Nanobody variants against a plasmid stabilization protein

A phenylalanine on one of the target's helices was the landmark of this site, an aromatic ring among several lysines, a glutamate and a short stretch of strand. The target was a plasmid stabilization protein from Pseudomonadota, possibly a single domain of it, and the binder was a nanobody of 124 residues. Every structure here was predicted, and every judgment about binding came from those predictions, with no measurement behind it.

Target sequence: MKYSLHPDAKQDMKEAATYYKERGGKRLAQTFFSDFERSISLLTQSPLLGASWLHNTRRLVMHHFPYSIVYKILDTKICVIAVSHNSRRPDYWKKRIQ

Starting nanobody: QVQLQESGGGLVQAGGSLRLSCTTSGRTLFVLTDSWFRQAPGEEREFVGAIRRALGNTYYADSVKGRFTISRDNAKNTFYLQMNSLKTEDTAVYYCAAKEIGDWELSPSSMDYWGQGTQVTVSS

Residues were numbered sequentially along each chain, not by an antibody scheme. Each round made one swap in the reference, meaning the best design up to that point, which at first was the starting nanobody. The swaps lay in its binding loops, CDR1, CDR2 and CDR3.

Round 1. Tyrosine went in place of Gly102, a CDR3 residue that only grazed Tyr3 and Leu5 on the target's strand. The variant ranked far worse and was dropped. It could not be placed on the target with confidence, so its contacts were unknown. A large ring may not have fitted there, or the loop may have needed a backbone shape that glycine adopts more easily.

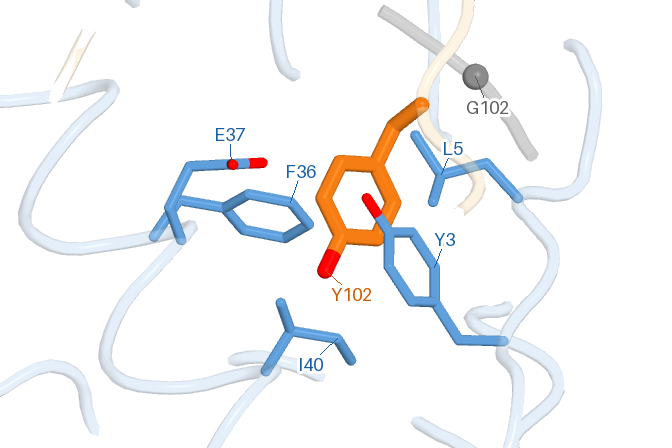
Tyrosine (orange) in place of Gly102 (gray), with the variant laid onto the reference's pose and target residues including Tyr3, Leu5 and Phe36 in blue. Here and below, any dashes link polar atoms that lie close in one sampled model; the text follows the consensus of the predictions, so the two can differ.

Round 2. In CDR2, tyrosine was put in place of Leu55, which rested against the target's Glu37. The ranking was essentially unchanged, and the reference stayed. The tyrosine lay against the target's Arg38 instead, apparently trading one contact along the helix for another of similar worth.

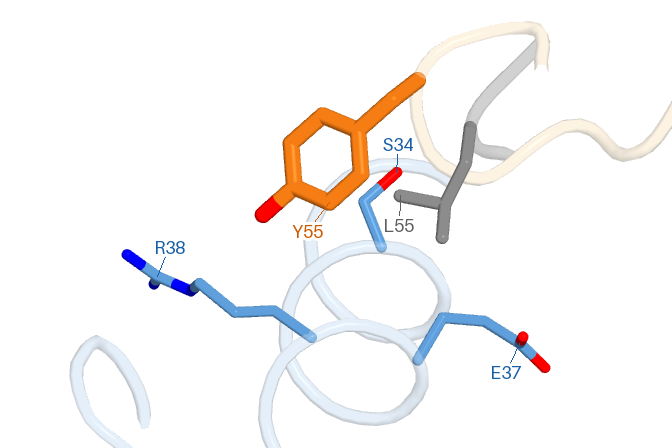
Tyrosine in place of Leu55, beside the target's Ser34, Glu37 and Arg38.

Round 3. The swap was glycine in place of Thr33, a CDR1 residue with no lasting contact with the target. This design ranked worse, so threonine was kept. Glycine made no stable contact either, but over in CDR3 the binder's Trp104 stopped packing against the target's Tyr3. The effect was probably indirect, with the branched threonine helping to hold the loops in shape.

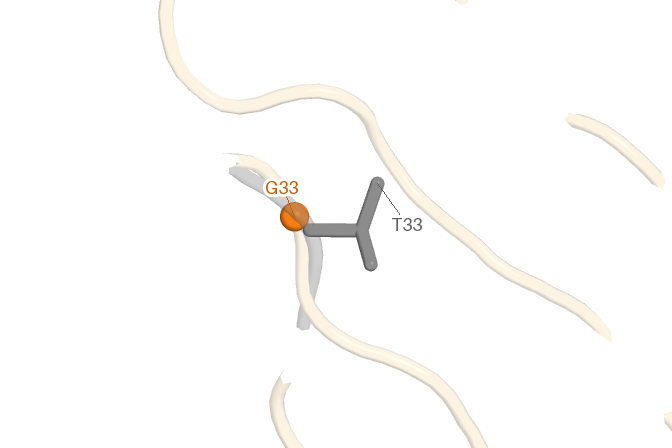
Glycine in place of the binder's Thr33, with no target residue near enough to be drawn.

Round 4. Tyrosine was tried in place of Asp103 in CDR3, where the aspartate lay against the target's Ser4 and hydrogen-bonded to the backbone of its Leu5. The result ranked worse than the reference and was set aside. No reliable arrangement of the complex emerged. One possible reading was that a bulky side chain kept the loop from settling beside the strand.

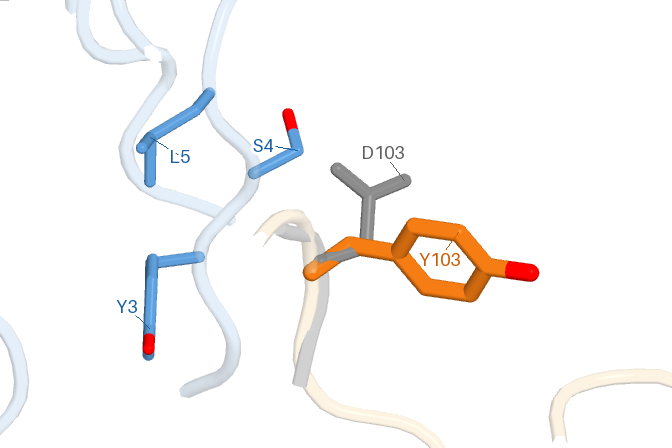
Tyrosine in place of Asp103, with the target's Tyr3, Ser4 and Leu5.

Round 5. Ile101 in CDR3 nestled among the target's Leu5, Lys10, Met13, Phe33 and Phe36. With tyrosine in place of Ile101, the design ranked worse, and isoleucine stayed. The tyrosine packed against the target's Phe33 and Glu37 and made a backbone hydrogen bond to Lys10, but the contacts with Leu5, Met13 and Phe36 were gone. This largely hydrophobic patch seemed to suit a compact aliphatic group better than a long ring with a polar tip.

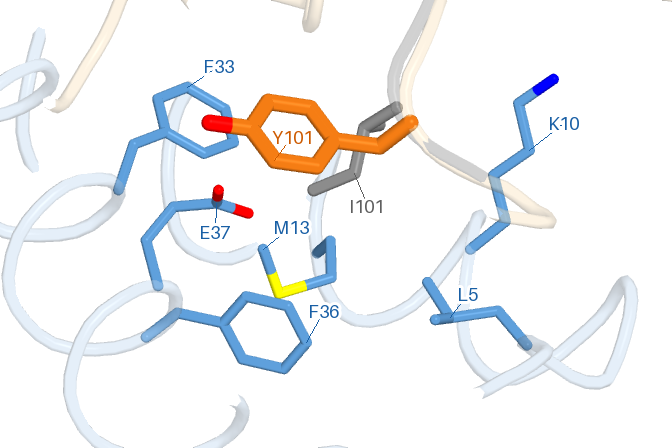
Tyrosine in place of Ile101, among the target's Leu5, Lys10, Met13, Phe33, Phe36 and Glu37.

Round 6. Arginine went in place of Phe30, whose ring reached from CDR1 to the target's Lys14 and Phe33. The variant ranked far worse and went no further. The prediction gave no trustworthy placement, leaving only chemistry as a guide. The swap removed an aromatic surface and probably brought a positive charge up to that lysine, and either could have hurt.

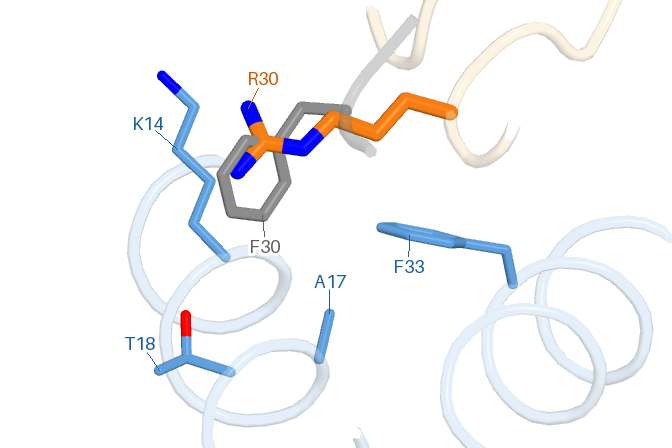
Arginine in place of Phe30, near the target's Lys14, Ala17, Thr18 and Phe33.

Round 7. Also in CDR1, isoleucine was put in place of Leu29, which leaned on the target's Lys21, Ala29 and Phe33. The two designs ranked about level, and leucine was retained. Isoleucine only brushed those same residues, which suggested that snug packing at this position mattered little.

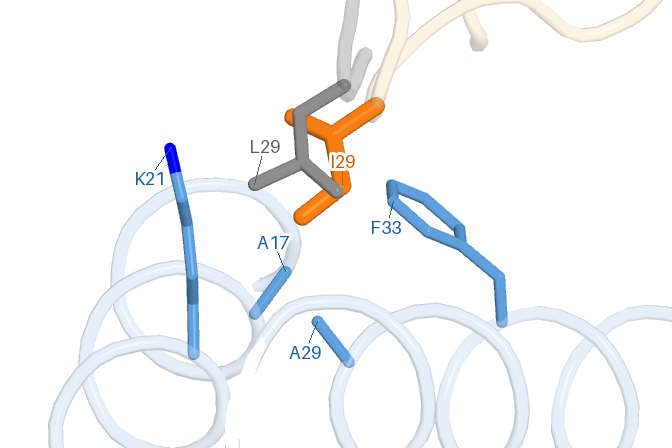
Isoleucine in place of Leu29, with the target's Ala17, Lys21, Ala29 and Phe33.

Round 8. This round put valine in place of Gly102, the CDR3 residue in light contact with the target's Tyr3 and Leu5. It ranked far worse, leaving the reference as it was. As with tyrosine, the binder found no dependable position. Valine is much smaller than tyrosine, so even modest bulk, or the loss of glycine's backbone freedom, appeared to disturb this loop.

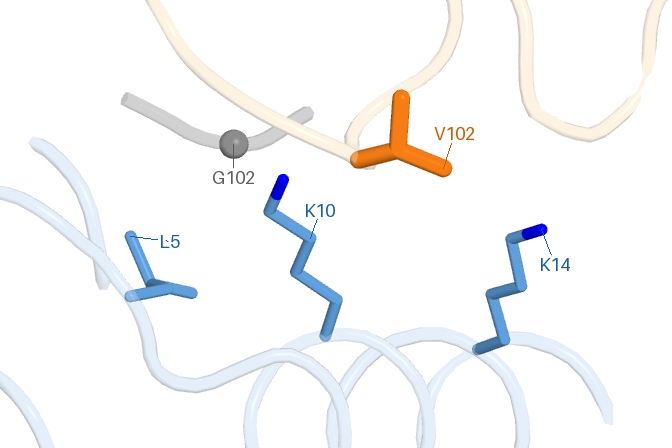
Valine in place of Gly102, with the target's Leu5, Lys10 and Lys14.

Round 9. Serine was tried in place of Trp104, a CDR3 residue that packed against the target's Tyr3 and shared a backbone-to-backbone hydrogen bond with it. The design ranked far better and became the reference. Serine kept both interactions and added a hydrogen bond from its side chain to the backbone of Tyr3. Elsewhere, the binder's Leu29 and Phe30 came off the target's Phe33, and packing against the target's Ser34 passed from the binder's Ala54 to Leu55. An exposed strand offers backbone groups to polar partners, and a small hydroxyl side chain probably met them more easily than the bulky indole could.

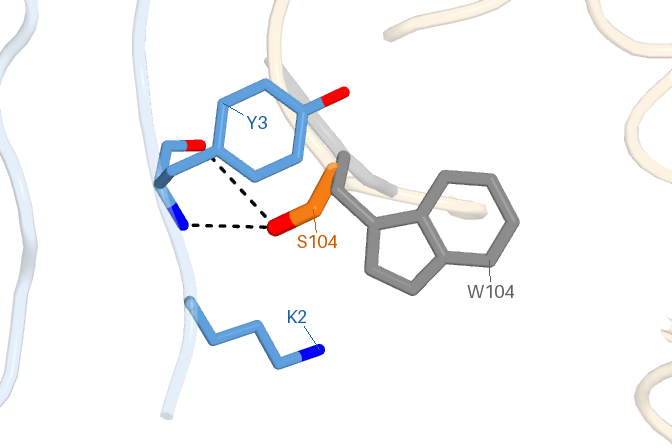
Serine in place of Trp104, beside the target's Lys2 and Tyr3.

Round 10. With Ser104 carried forward, aspartate went in place of Leu55, which by then touched the target's Ser34, Glu37 and Arg38. This variant ranked worse and was discarded. The new carboxylate sat close to the negative charge of Glu37, making repulsion and the loss of leucine's packing the likely causes. The binder's Ala54 and Ile101 gained contacts with the target's Ser34 and Lys10, respectively, without making up the difference.

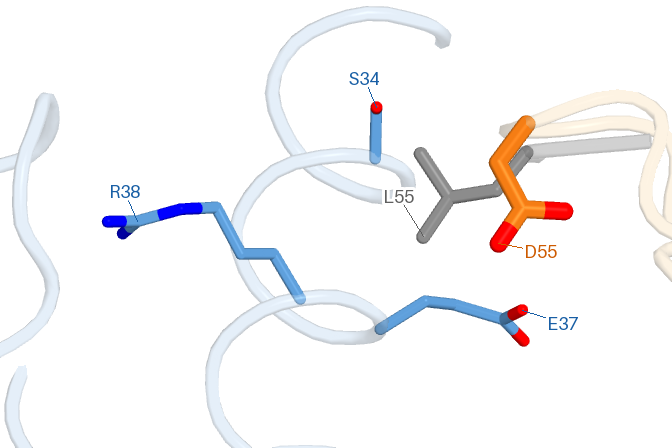
Aspartate in place of Leu55, near the target's Ser34, Glu37 and Arg38.

Round 11. In the current reference, Leu29 of CDR1 packed only against the target's Lys21. Tyrosine in place of Leu29 ranked worse and was not kept. Yet the ring held on to Lys21, reached the target's Ala17 and hydrogen-bonded to its Thr18, while the binder's Ala54 regained its packing with the target's Ser34. These added contacts did not explain the poorer ranking.

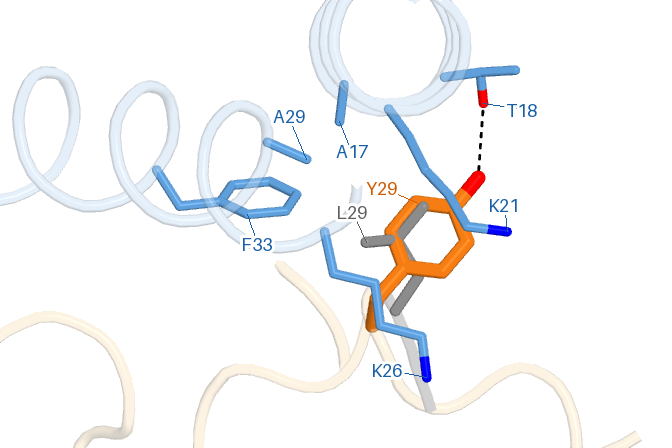
Tyrosine in place of Leu29, with target residues including Ala17, Thr18 and Lys21.

Round 12. Threonine was put in place of Ala54, a CDR2 residue that sat against the target's Phe33 and Glu37 and made a backbone hydrogen bond to Ser34. The ranking hardly moved, so alanine remained. Threonine preserved all of this and also packed against Ser34. There seemed to be room for a slightly larger side chain, but little reward for it.

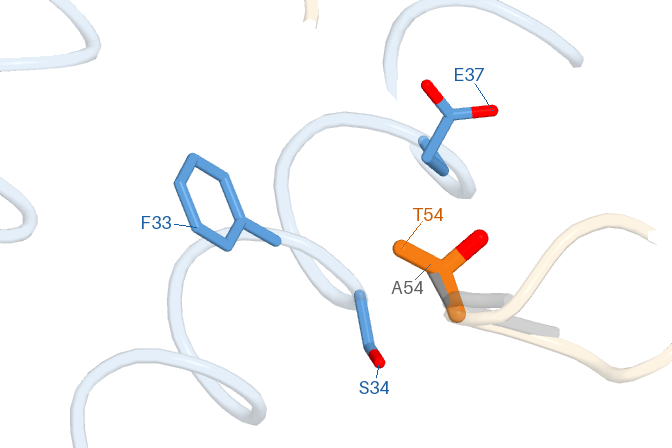
Threonine in place of Ala54, beside the target's Phe33, Ser34 and Glu37.

Round 13. Tyrosine in place of Gly102 came up again, this time alongside Ser104, in a reference where the glycine made a backbone hydrogen bond to the target's Tyr3. The variant ranked worse, and glycine stayed. The hydrogen bond survived, and the binder's Arg52, Asp103 and Ser104 gained packing against the target's Glu37, Tyr3 and Lys2, respectively. Those contacts did not account for the loss, which may have reflected strain in the loop. The penalty was milder than in round 1, hinting that its size depended on the neighboring residues.

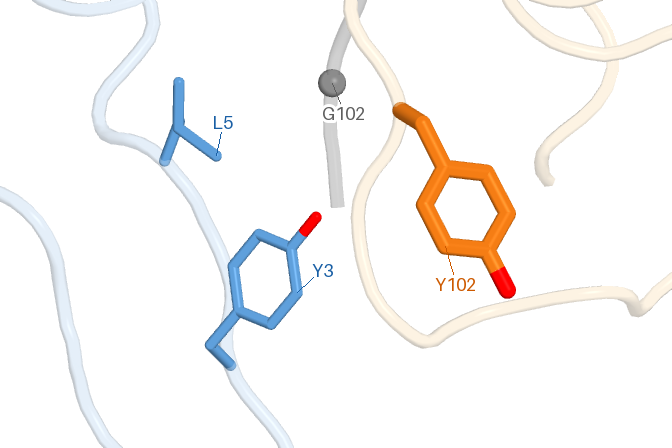
Tyrosine in place of Gly102, next to the target's Tyr3 and Leu5.

Round 14. Leucine went in place of Phe30 in CDR1, where the ring lay against the target's Lys14. The swap ranked worse and was left behind. Leucine touched the same lysine, so a change of partner was not the cause. Together with the arginine result, this suggested a preference for an aromatic ring, which can offer a lysine both a broad face and an attraction to its positive charge.

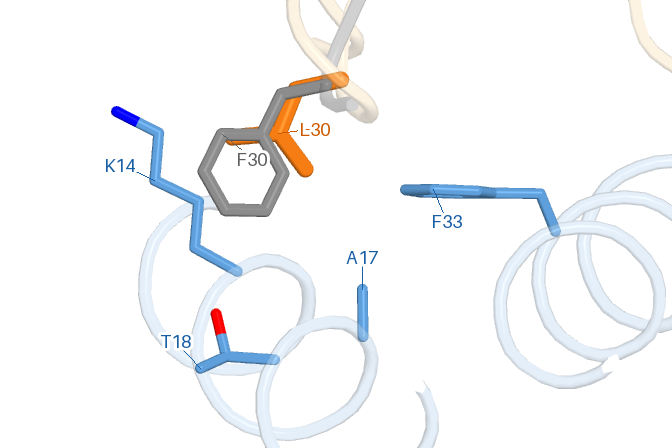
Leucine in place of Phe30, near the target's Lys14, Ala17, Thr18 and Phe33.

Round 15. Proline was tried in place of Ala54, which still touched the target's Phe33 and Glu37 and held its backbone hydrogen bond to Ser34. This design ranked better and took over as the reference. Proline made the same contacts, so they alone gave no explanation. Its ring restricts the backbone in a way that alanine and threonine do not, and it may have steadied CDR2 in a shape that matched the helix.

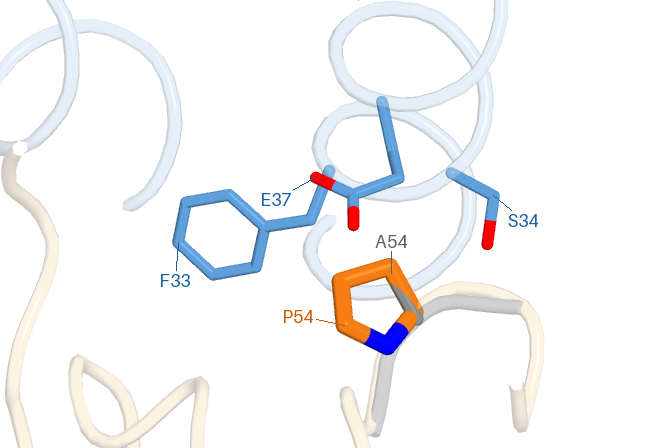
Proline in place of Ala54, with the target's Phe33, Ser34 and Glu37.

Round 16. On the reference carrying Pro54 and Ser104, glycine went in place of Asp103, a CDR3 residue that rested on the target's Ser4. The variant ranked better, and the swap was kept. Glycine made only glancing contact with the target's Tyr3, Ser4 and Leu5, so new packing was an unlikely source of the gain. Less bulk or more flexibility may have eased the loop against the strand, a reading consistent with tyrosine's poorer showing at this position.

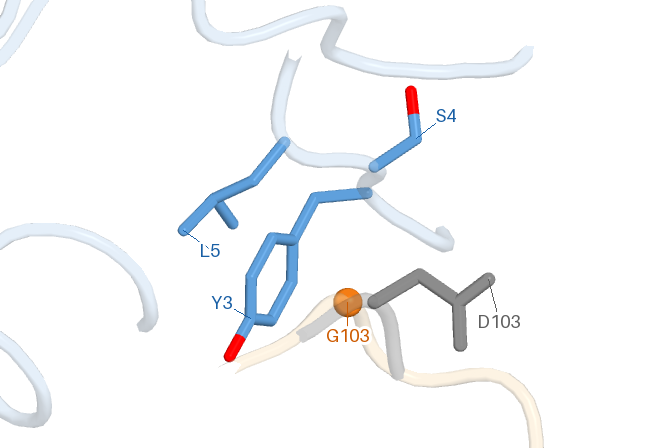
Glycine in place of Asp103, beside the target's Tyr3, Ser4 and Leu5.

The best design overall came out of round 16, with proline in place of Ala54, glycine in place of Asp103 and serine in place of Trp104. It ranked far better than the starting nanobody, and its interface was predicted with confidence.

Final nanobody: QVQLQESGGGLVQAGGSLRLSCTTSGRTLFVLTDSWFRQAPGEEREFVGAIRRPLGNTYYADSVKGRFTISRDNAKNTFYLQMNSLKTEDTAVYYCAAKEIGGSELSPSSMDYWGQGTQVTVSS

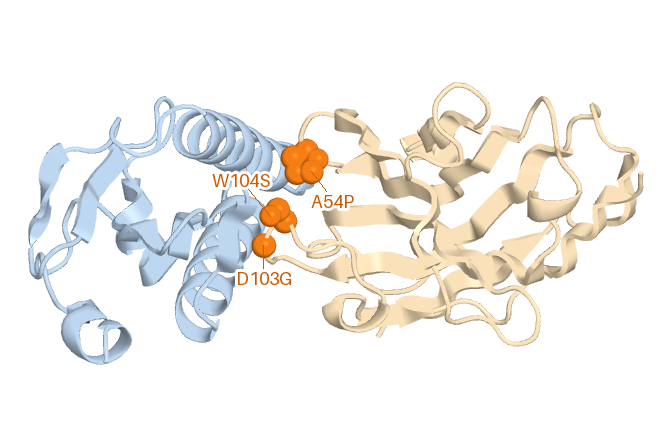
The whole final complex, with the target in pale blue, the binder in pale orange and the side chains that differ from the start as orange spheres.

Along the target's strand, the predictions favored small CDR3 residues and hydrogen bonds involving the backbone. The binder's Gly102 and Ser104 both bonded to the target's Tyr3, with Gly103 between them. Next to these, the branched, nonpolar Ile101 covered the target's Met13, Lys14 and Phe33. That lysine also met the binder's Phe30, where an aromatic ring did best, and formed a salt bridge with its Glu100.

Around the target's Phe33 and Glu37, the predictions favored a rigid proline at binder position 54 and an uncharged side chain, leucine or tyrosine, at 55. The binder's Leu32 packed against Phe33, and its Arg52 paired with Glu37 and hydrogen-bonded to the target's Tyr3. Like Glu100, these two were never varied, so their worth was inferred from contacts alone. Near the target's Lys21, leucine and isoleucine served about equally at binder position 29.

The choices to avoid in the binder, by these predictions, were tyrosine at 29 or anywhere from 101 to 103, valine at 102, tryptophan at 104, arginine or leucine at 30, a negative charge at 55, and glycine at 33. Overall, predicted binding was best with the hydrophobic anchors intact, charges matched across the interface and a slim CDR3 lying along the strand.